The target was a thioredoxin-like fold domain-containing protein from Betaproteobacteria, and the sequence used may be only one domain of it. The binder was a minibinder of 73 residues. All structures and binding effects described here were calculated; none was tested at the bench.

Target sequence: MSVLLCGAAQANDSKFDKPLEQALASMKADTPVTLVYFSARDCRWCTYWEQGLFRDSAGQKFMKSVASKQVKMVTVKKQSLSVWHQPDEFPAEVAFVRDARLRDGRITDLKGYPWFSLYVGQTLVADSFEWDKDMLPAIEKVAARKATIK

Starting design: MKDLADFNRRIREEGLTEEDIRKAAKVPPKNNEYGIKIVFKDGRVIIFWFYSEEDRDFVMNILKEKGFEEDYQ

Predicted complex (target, then binder):
């Protein structure tokens, strides 16, 4: 299957490949790029992403990276994994994220923590708990594209 | 608190990195606490205690994945 990347990768496209491709083609220099980071205070994997173990942190490495300069990170943190995110946890700049996920009084479709959502403008182009596999590659593509736009 | 964040703080205060670690292993619980014994390359041996078995196991599993869980003679 690795050979599918050599010309047949489109047969295994993720549901975000098309939105991401469209966003890369249409984004402008002033298009905001937002990474929404969903976290909880008792989330061990969240603490690991934020602080690392022995100072080895994916989050800290990302915040120092060239790619992070093109991306605004917005944190939505709840008190416990056992409760729902509350609508008032969303800053105004990501109210559209809150509204898109609100169903029957609940913020939905966060299947694990930490959860990451990448938006180009208001278009969702990546949405996963898999930082290395799903999120970082998408972020790097968007950041590289944004860095080249006049 | 003896939780994951407290462990990270203690490690940072000691100036330790994973490059300093020789090996690690779980130890029997003591006084309702759960421990990890870490042997450092300079010969130090430190037992880190957690109030939560789940926090202890989380740290130990990461150490194992990084290759530090070894049988020591």
């Amino acid at each position: 299957m690795s050979v599918l990347l050599c010309g047949a990768a489109q047969a295994n496209d993720s549901k975000f490949d098309k939105p991401l491709e469209q966003a890369l083609a249409s984004m402008k220099a002033d298009t905001p790029v937002t990474l929404v980071y969903f976290s909880a205070r008792d989330c061990r994997w969240c603490t690991y992403w934020e602080q690392g173990l022995f100072r080895d942190s994916a989050g800290q490495k990302f915040m120092k990276s060239v790619a992070s300069k093109q991306v605004k990170m917005v944190t939505v943190k709840k008190q416990s994994l056992s409760v729902w995110h509350q609508p008032d946890e969303f800053p105004a700049e990501v109210a559209f994220v809150r509204d898109a996920r609100l169903r029957d009084g609940r913020i939905t479709d966060l299947k694990g923590y930490p959860w990451f959502s990448l938006y180009v403008g208001q278009t969702l182009v990546a949405d996963s708990f898999e930082w290395d596999k799903d999120m970082l590659p998408a972020i790097e593509k968007v950041a590289a594209r944004k860095a080249t736009i006049k | 608190m003896k939780d994951l964040a407290d462990f990270n703080r203690r490690i940072r205060e000691e100036g330790l990195t994973e490059e300093d670690i020789r090996k690690a292993a779980k130890v029997p619980p003591k006084n309702n606490e759960y421990g990890i014994k870490i042997v450092f390359k300079d010969g130090r041996v430190i037992i880190f205690w957690f109030y939560s078995e789940e926090d202890r196991d989380f740290v130990m599993n990461i150490l194992k994945e990084k290759g530090f869980e070894e049988d020591y003679q």

The starting design laid two helices against a small patch of the target: a helix running from Arg44 to Gln51, and the loop after it, Gly52 to Arg55. The patch was mostly greasy and aromatic (Trp45, Tyr48, Leu53, Phe54), with a positive charge at each end (Arg44 and Arg55) and polar groups at Thr47 and Gln51.

From the binder's helix 1, Leu4 lay against Arg44 and Thr47, Phe7 against Leu53 and Phe54, and Ile11 against Phe54, while Asn8 hydrogen-bonded to Gln51 and to the backbone of Gly52. From helix 2, Phe58 covered Arg44, Trp45 and Tyr48, Ile62 sat on Tyr48 and Leu53, Leu63 met Phe54, and Asp55 formed a salt bridge with Arg44. Between the helices, the loop residues Glu18 and Ile21 also reached Phe54.

### T17K, in the loop after helix 1

This mutation exchanged a small polar residue for a long, positively charged one. Thr17 had only grazed the target's Phe54.

Predicted binding was about the same, so the starting design remained the running best. Lys17 also just grazed Phe54, and the binder's Ile38 now rested on that ring. With so little contact before or after, a small effect is unsurprising.

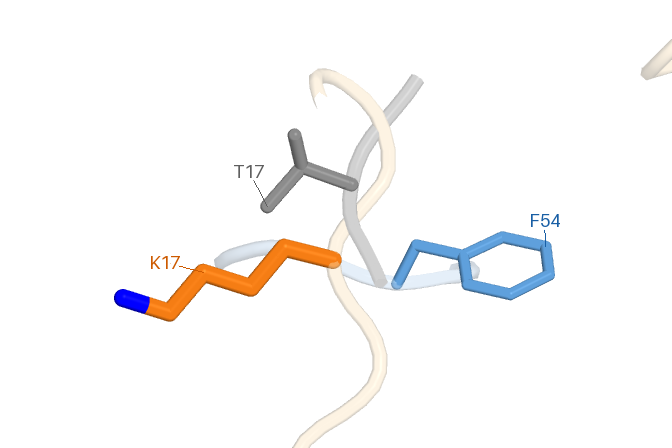
Close-up of T17K, with the old side chain in gray, the new one in orange and the target's Phe54 in blue. Throughout, dashed lines are the polar contacts of just the one model drawn; some don't hold up in repeat predictions, and the text doesn't count them.

### N8Q, F58K and K66L, across both helices

Three mutations came together. Asn8 had hydrogen-bonded to Gln51 and the backbone of Gly52, Phe58 had covered Arg44, Trp45 and Tyr48, and Lys66 had made slight contact with Tyr48.

The variant was predicted to bind more weakly and was dropped. The model gave no dependable placement, so its new contacts cannot be described. One likely contributor was F58K, which put a positive charge near Arg44 in place of an aromatic ring, but the three effects cannot be separated.

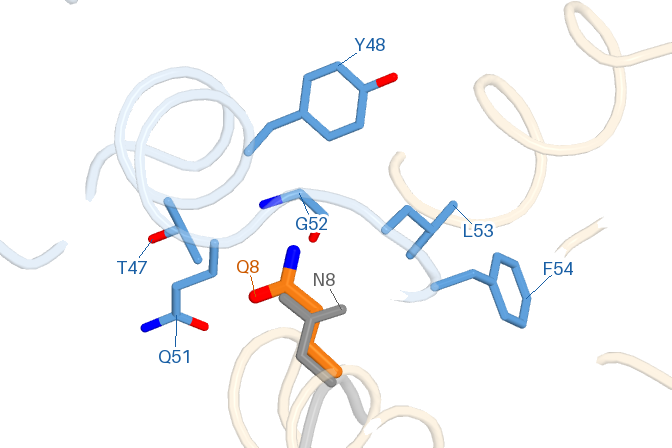
Close-up of N8Q, laid onto the earlier design's pose, with target residues Thr47, Tyr48, Gln51, Gly52, Leu53 and Phe54.

### L4I, D55N and F58Y, around Arg44

These mutations were mild in size. Leu4 had touched Arg44 and Thr47, Asp55 had paired with Arg44, and Phe58 had rested on Arg44, Trp45 and Tyr48.

Weaker predicted binding followed, and the running best stood. Again the pose was too uncertain to read. D55N removed the negative charge that had faced Arg44, which may have contributed, though nothing here isolates it from the other two.

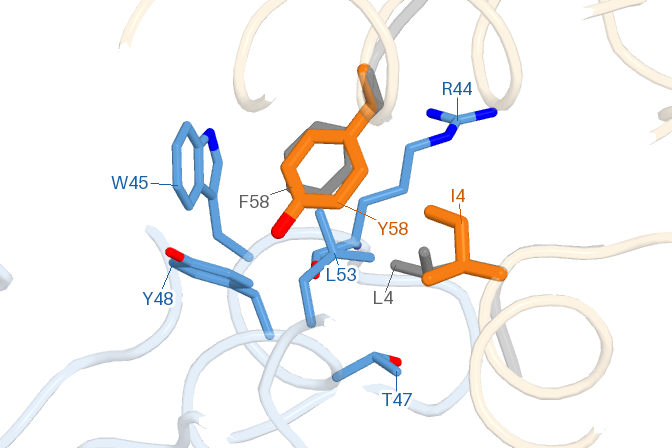
Close-up of F58Y and L4I, laid onto the earlier design's pose, with target residues Arg44, Trp45, Thr47, Tyr48 and Leu53.

### D55L, at the Arg44 end of helix 2

Here the mutation at position 55 was made alone, replacing the acid that formed a salt bridge with Arg44 by a greasy residue.

Predicted binding hardly moved, and the variant was not carried forward. Leu55 lay against Arg44, while Leu4 shifted from Arg44 to Tyr48 and Phe58 lost its contact with Tyr48. Arginine has a long carbon chain as well as a charge, so contact with leucine probably made up for the lost salt bridge.

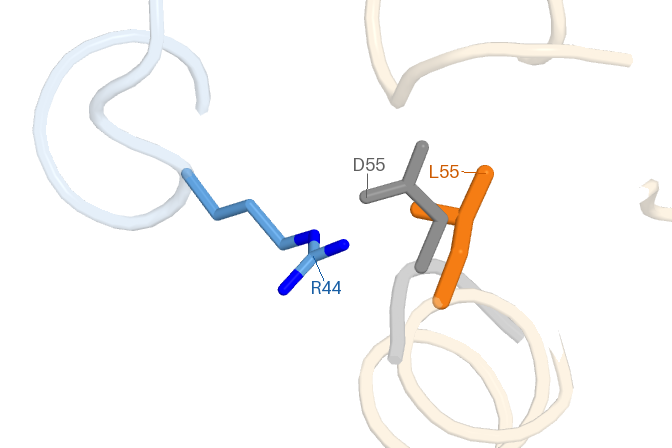
Close-up of D55L beside the target's Arg44.

### D55Y, at the same position

Next, the same aspartate, with the same salt bridge to Arg44, became a large aromatic residue.

This time predicted binding was weaker, and Asp55 stayed. No trustworthy contacts were modelled for Tyr55. Since leucine had been tolerated here, loss of the charge alone is a poor explanation; the bulk of tyrosine may have been the difficulty.

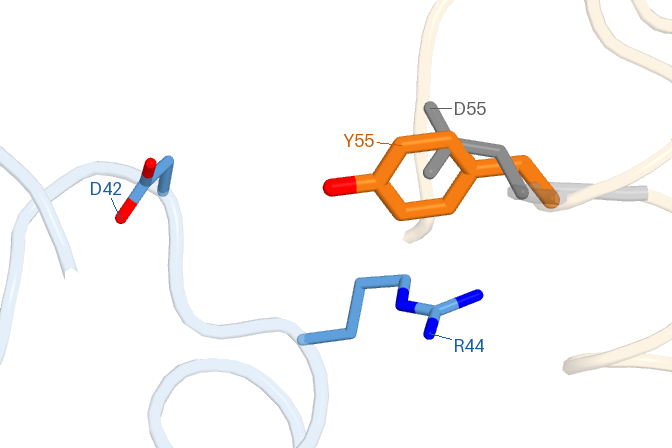
Close-up of D55Y with target residues Asp42 and Arg44.

### F58D, at the center of helix 2's contacts

Phe58, tested alone, had spread over Arg44, Trp45 and Tyr48. The mutation put a short, negatively charged side chain in its place.

The result was weaker predicted binding, and the running best did not change. The model reached no firm pose. Aspartate could in principle attract Arg44, but it cannot replace a greasy ring beside Trp45 and Tyr48, which is the likely reason for the loss.

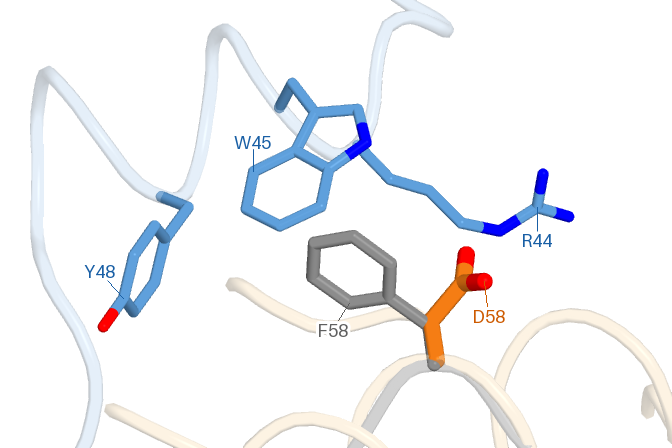
Close-up of F58D, laid onto the earlier design's pose, with target residues Arg44, Trp45 and Tyr48.

### L16A and W49Y, away from the main contacts

Leu16, in the loop after helix 1, had brushed Phe54. Trp49, on the binder's third strand, had no lasting contact with the target. Both became smaller.

Predicted binding was essentially level, and neither mutation was kept. Ala16 still only brushed Phe54, Tyr49 touched nothing consistently, and Leu4 lost its contact with Arg44. Both positions contributed little directly, which fits the flat result.

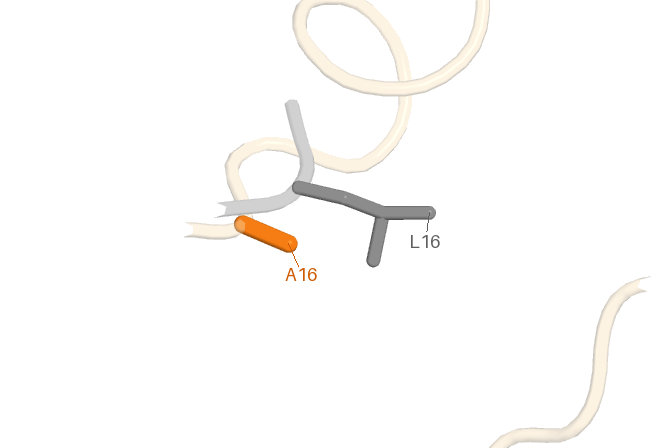
Close-up of L16A, where no target residue is close enough to be drawn.

### A5S, on helix 1

Ala5 had sat close to the target's Gln51 with only marginal contact. The mutation added a single hydroxyl group.

Predicted binding was stronger, and A5S entered the running best. Ser5 hydrogen-bonded to Gln51. As this was the only mutation, the new polar contact is a reasonable explanation: a small hydroxyl suited a polar neighbor that alanine could not engage.

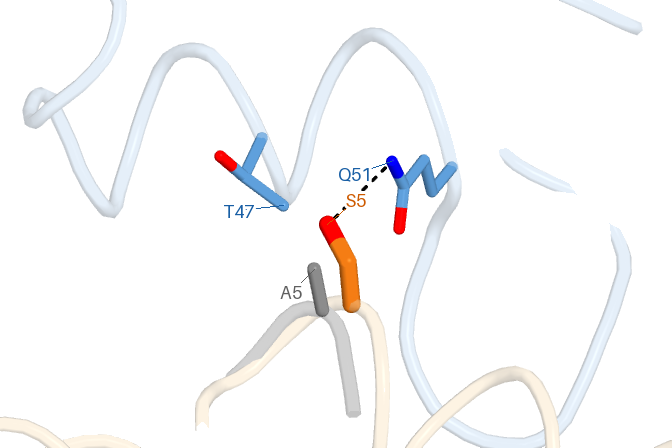
Close-up of A5S with target residues Thr47 and Gln51.

### N8L, I11L and F58R, on the Ser5 background

Asn8 held its hydrogen bonds to Gln51 and the Gly52 backbone, Ile11 rested on Phe54, and Phe58 covered Arg44, Trp45 and Tyr48. All three changed at once.

This variant was predicted to bind far more weakly, and it was set aside. No reliable pose emerged. Leucine at position 8 cannot make asparagine's side-chain hydrogen bonds, and arginine at 58 brings a positive charge toward Arg44. Either could have hurt, but their shares are unknown.

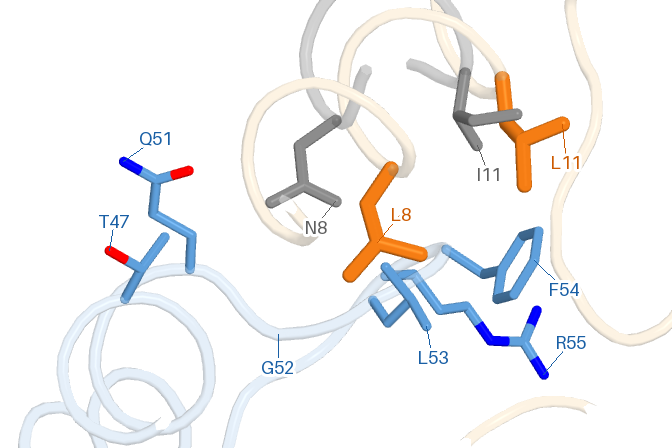
Close-up of N8L and I11L, laid onto the earlier design's pose, with target residues Thr47, Gln51, Gly52, Leu53, Phe54 and Arg55.

### I21V and R22K, where the loop meets strand 1

Ile21 had rested on Phe54, and Arg22 had no steady target contact. Both mutations were conservative: one trimmed a greasy side chain, the other kept a positive charge.

Predicted binding was stronger, so both were carried forward. Val21 still met Phe54, and Lys22 still touched nothing steadily. Elsewhere, Leu4 moved from Arg44 to Tyr48 and Leu63 gained Leu53, but Glu19 lost a salt bridge with Arg55, Ile62 left Trp45, and Glu18 came near the like-charged Asp56. These mixed shifts do not clearly explain the gain.

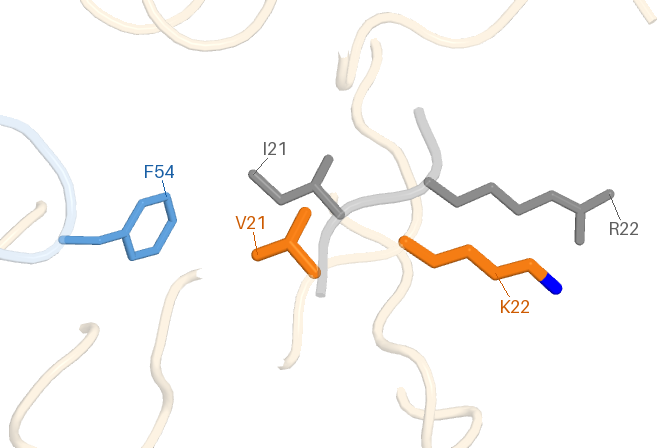
Close-up of I21V and R22K with the target's Phe54.

### L63A, on helix 2

Leu63 now lay against both Leu53 and Phe54. This lone mutation cut it back to a methyl group.

Predicted binding was weaker, and Leu63 was retained. Ala63 had no steady contact with the target, and Lys66 also lost its contact with Leu53. Small compensations, such as Val59 meeting Leu53, did not rescue the variant. Alanine was probably too small to fill leucine's place.

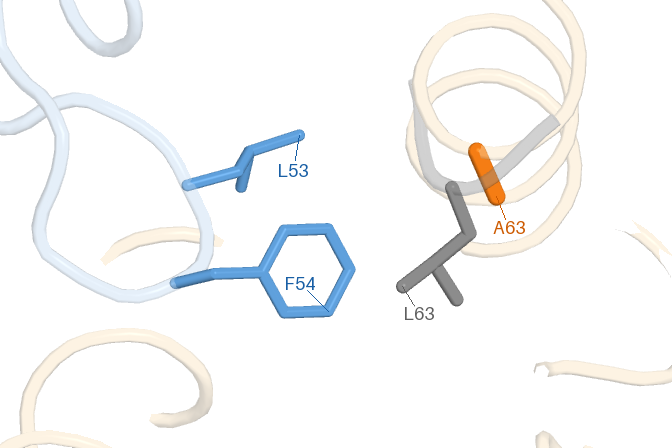
Close-up of L63A with target residues Leu53 and Phe54.

### T17K, V59I and K66M, from the loop to the end of helix 2

T17K returned with two partners. Thr17 grazed Phe54 and Arg55, Val59 had slight contact with Leu53, and Lys66 touched Leu53 while forming a salt bridge with Asp56.

Stronger predicted binding resulted, and all three mutations joined the running best. Met66 gave up the salt bridge but covered Leu53, Phe54 and Arg55. Glu18 gained a salt bridge with Arg55, Leu4 reached Leu53, and Phe7 lost Phe54. Lys17 made only slight contact and Ile59 none that lasted. Methionine's long greasy chain suits this surface and may have helped, but the gain belongs to the group.

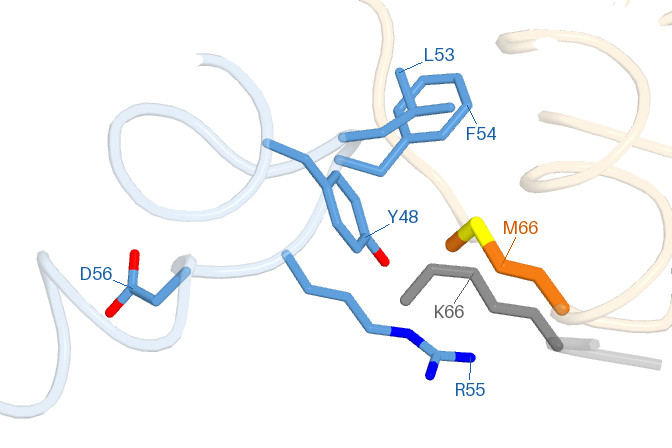
Close-up of K66M with target residues Tyr48, Leu53, Phe54, Arg55 and Asp56.

### F7Y and K17H, on helix 1 and its loop

Phe7 lay against Leu53, and Lys17 grazed Phe54. One mutation added a hydroxyl to the ring; the other exchanged lysine for histidine.

Predicted binding fell a long way, and neither was kept. Yet Tyr7 still lay against Leu53 and His17 still grazed Phe54. Leu4 lost Leu53, and Met66 lost Arg55. A polar hydroxyl in greasy surroundings may have been unfavorable, but the contacts alone do not account for so large a drop.

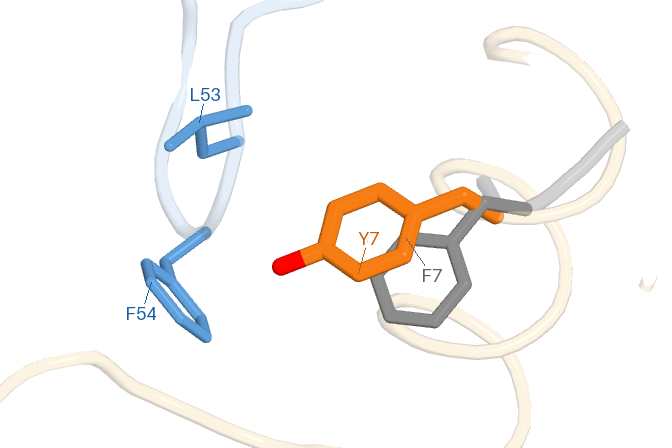
Close-up of F7Y with target residues Leu53 and Phe54.

### L4M, E54P and I62V, on both helices

Leu4 touched Thr47, Tyr48 and Leu53, Glu54 formed a salt bridge with Arg44, and Ile62 rested on Tyr48 and Leu53.

Far weaker predicted binding ruled this variant out. Met4 kept Thr47 and Tyr48 but lost Leu53, Val62 kept both its neighbors, and Pro54 had only slight contact with Arg44. Losing glutamate's charge beside Arg44 is a plausible cause, though not an isolated one.

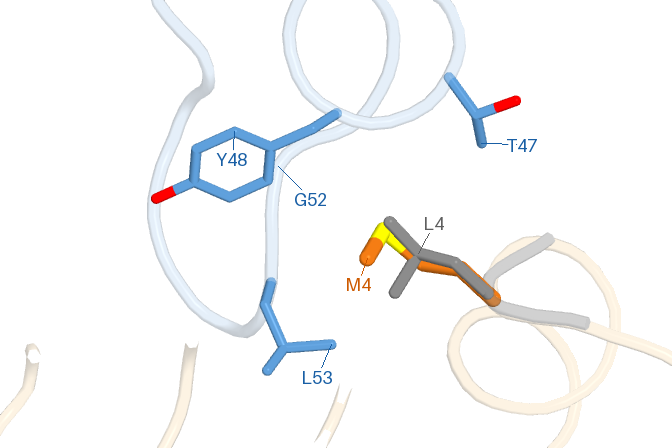
Close-up of L4M with target residues Thr47, Tyr48, Gly52 and Leu53.

### L4S, E54Y and I62K, at the same three positions

The same residues, with the same starting contacts, now received a small polar side chain, an aromatic one and a charged one.

Once more the predicted loss was large, and the running best was unchanged. No settled pose was found. Serine and lysine replaced greasy side chains facing Tyr48 and Leu53, a probable mismatch, but the three effects remain entangled.

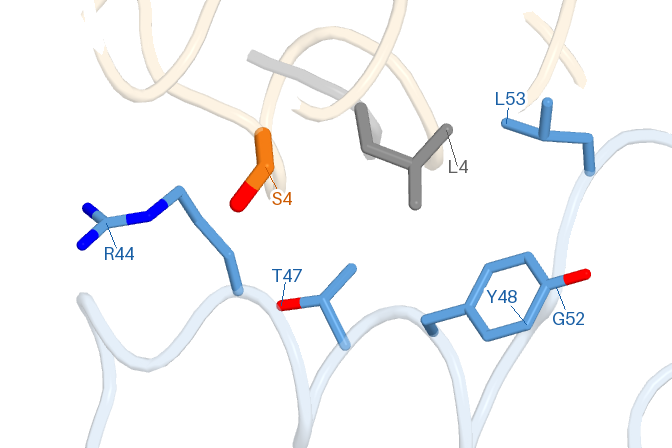
Close-up of L4S with target residues Arg44, Thr47, Tyr48, Gly52 and Leu53.

### S5H, E54M and L63V, on both helices

Ser5 hydrogen-bonded to Gln51, Glu54 paired with Arg44, and Leu63 lay against Leu53.

The variant was predicted to be far weaker and was rejected. His5 actually gained contacts, hydrogen-bonding to both Thr47 and Gln51, and Met54 lay against Arg44. However, Val63 had only slight contact with Leu53, Leu4 lost Tyr48 and Leu53, and Glu18 lost Phe54. Histidine's greater bulk may have disturbed its surroundings, but no single mutation can be blamed.

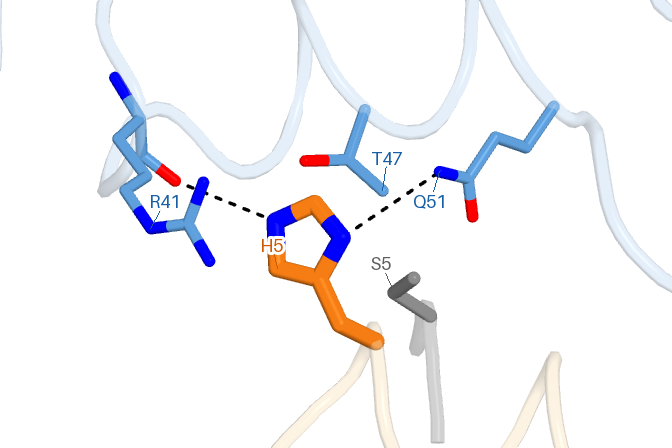
Close-up of S5H with target residues Arg41, Thr47 and Gln51.

### The overall best design

The overall best was the variant that added T17K, V59I and K66M to A5S, I21V and R22K. Its predicted binding was far stronger than the starting design's, and its modelled interface was confident.

Final design: MKDLSDFNRRIREEGLKEEDVKKAAKVPPKNNEYGIKIVFKDGRVIIFWFYSEEDRDFIMNILKEMGFEEDYQ

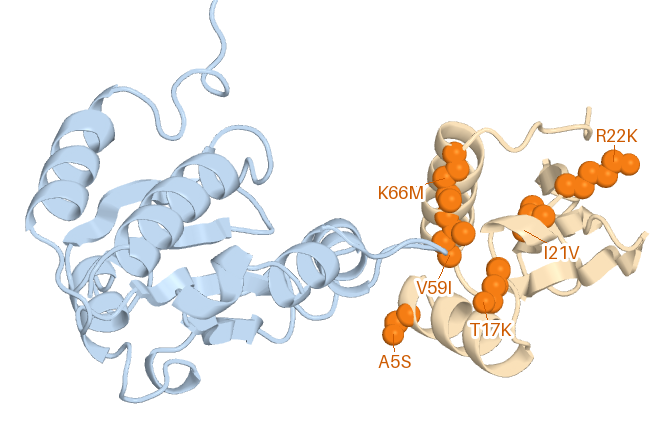
The whole final complex, with the target in pale blue, the binder in pale orange and the side chains that differ from the start as orange spheres.

### What this target wants from a binder

The predictions favor a greasy core bordered by a few well-placed polar and charged groups. Phenylalanine at 58 had the strongest case: aspartate alone weakened predicted binding, and lysine, tyrosine and arginine all appeared in weaker combinations. Leucine at 63 also mattered, since alanine alone was worse.

Leucine at 4, phenylalanine at 7 and isoleucine at 62 supplied greasy contact with Tyr48 or Leu53. Every variant that changed them was weaker, but always alongside other mutations. Methionine at 66 is promising on the same terms: it arrived in a successful group, untested alone.

Near Gln51, serine at 5 was a clear gain, and asparagine at 8 is best kept for its hydrogen bonds, though its replacements were never tested singly. Near Arg44, glutamate at 54 looks worth keeping, with the same caution. Position 55 accepted aspartate or leucine, but not tyrosine.

The predictions advise against placing charge at 58, shrinking 63, or judging a mutation by its new contacts alone: histidine at 5 gained contacts within a variant that was far weaker overall.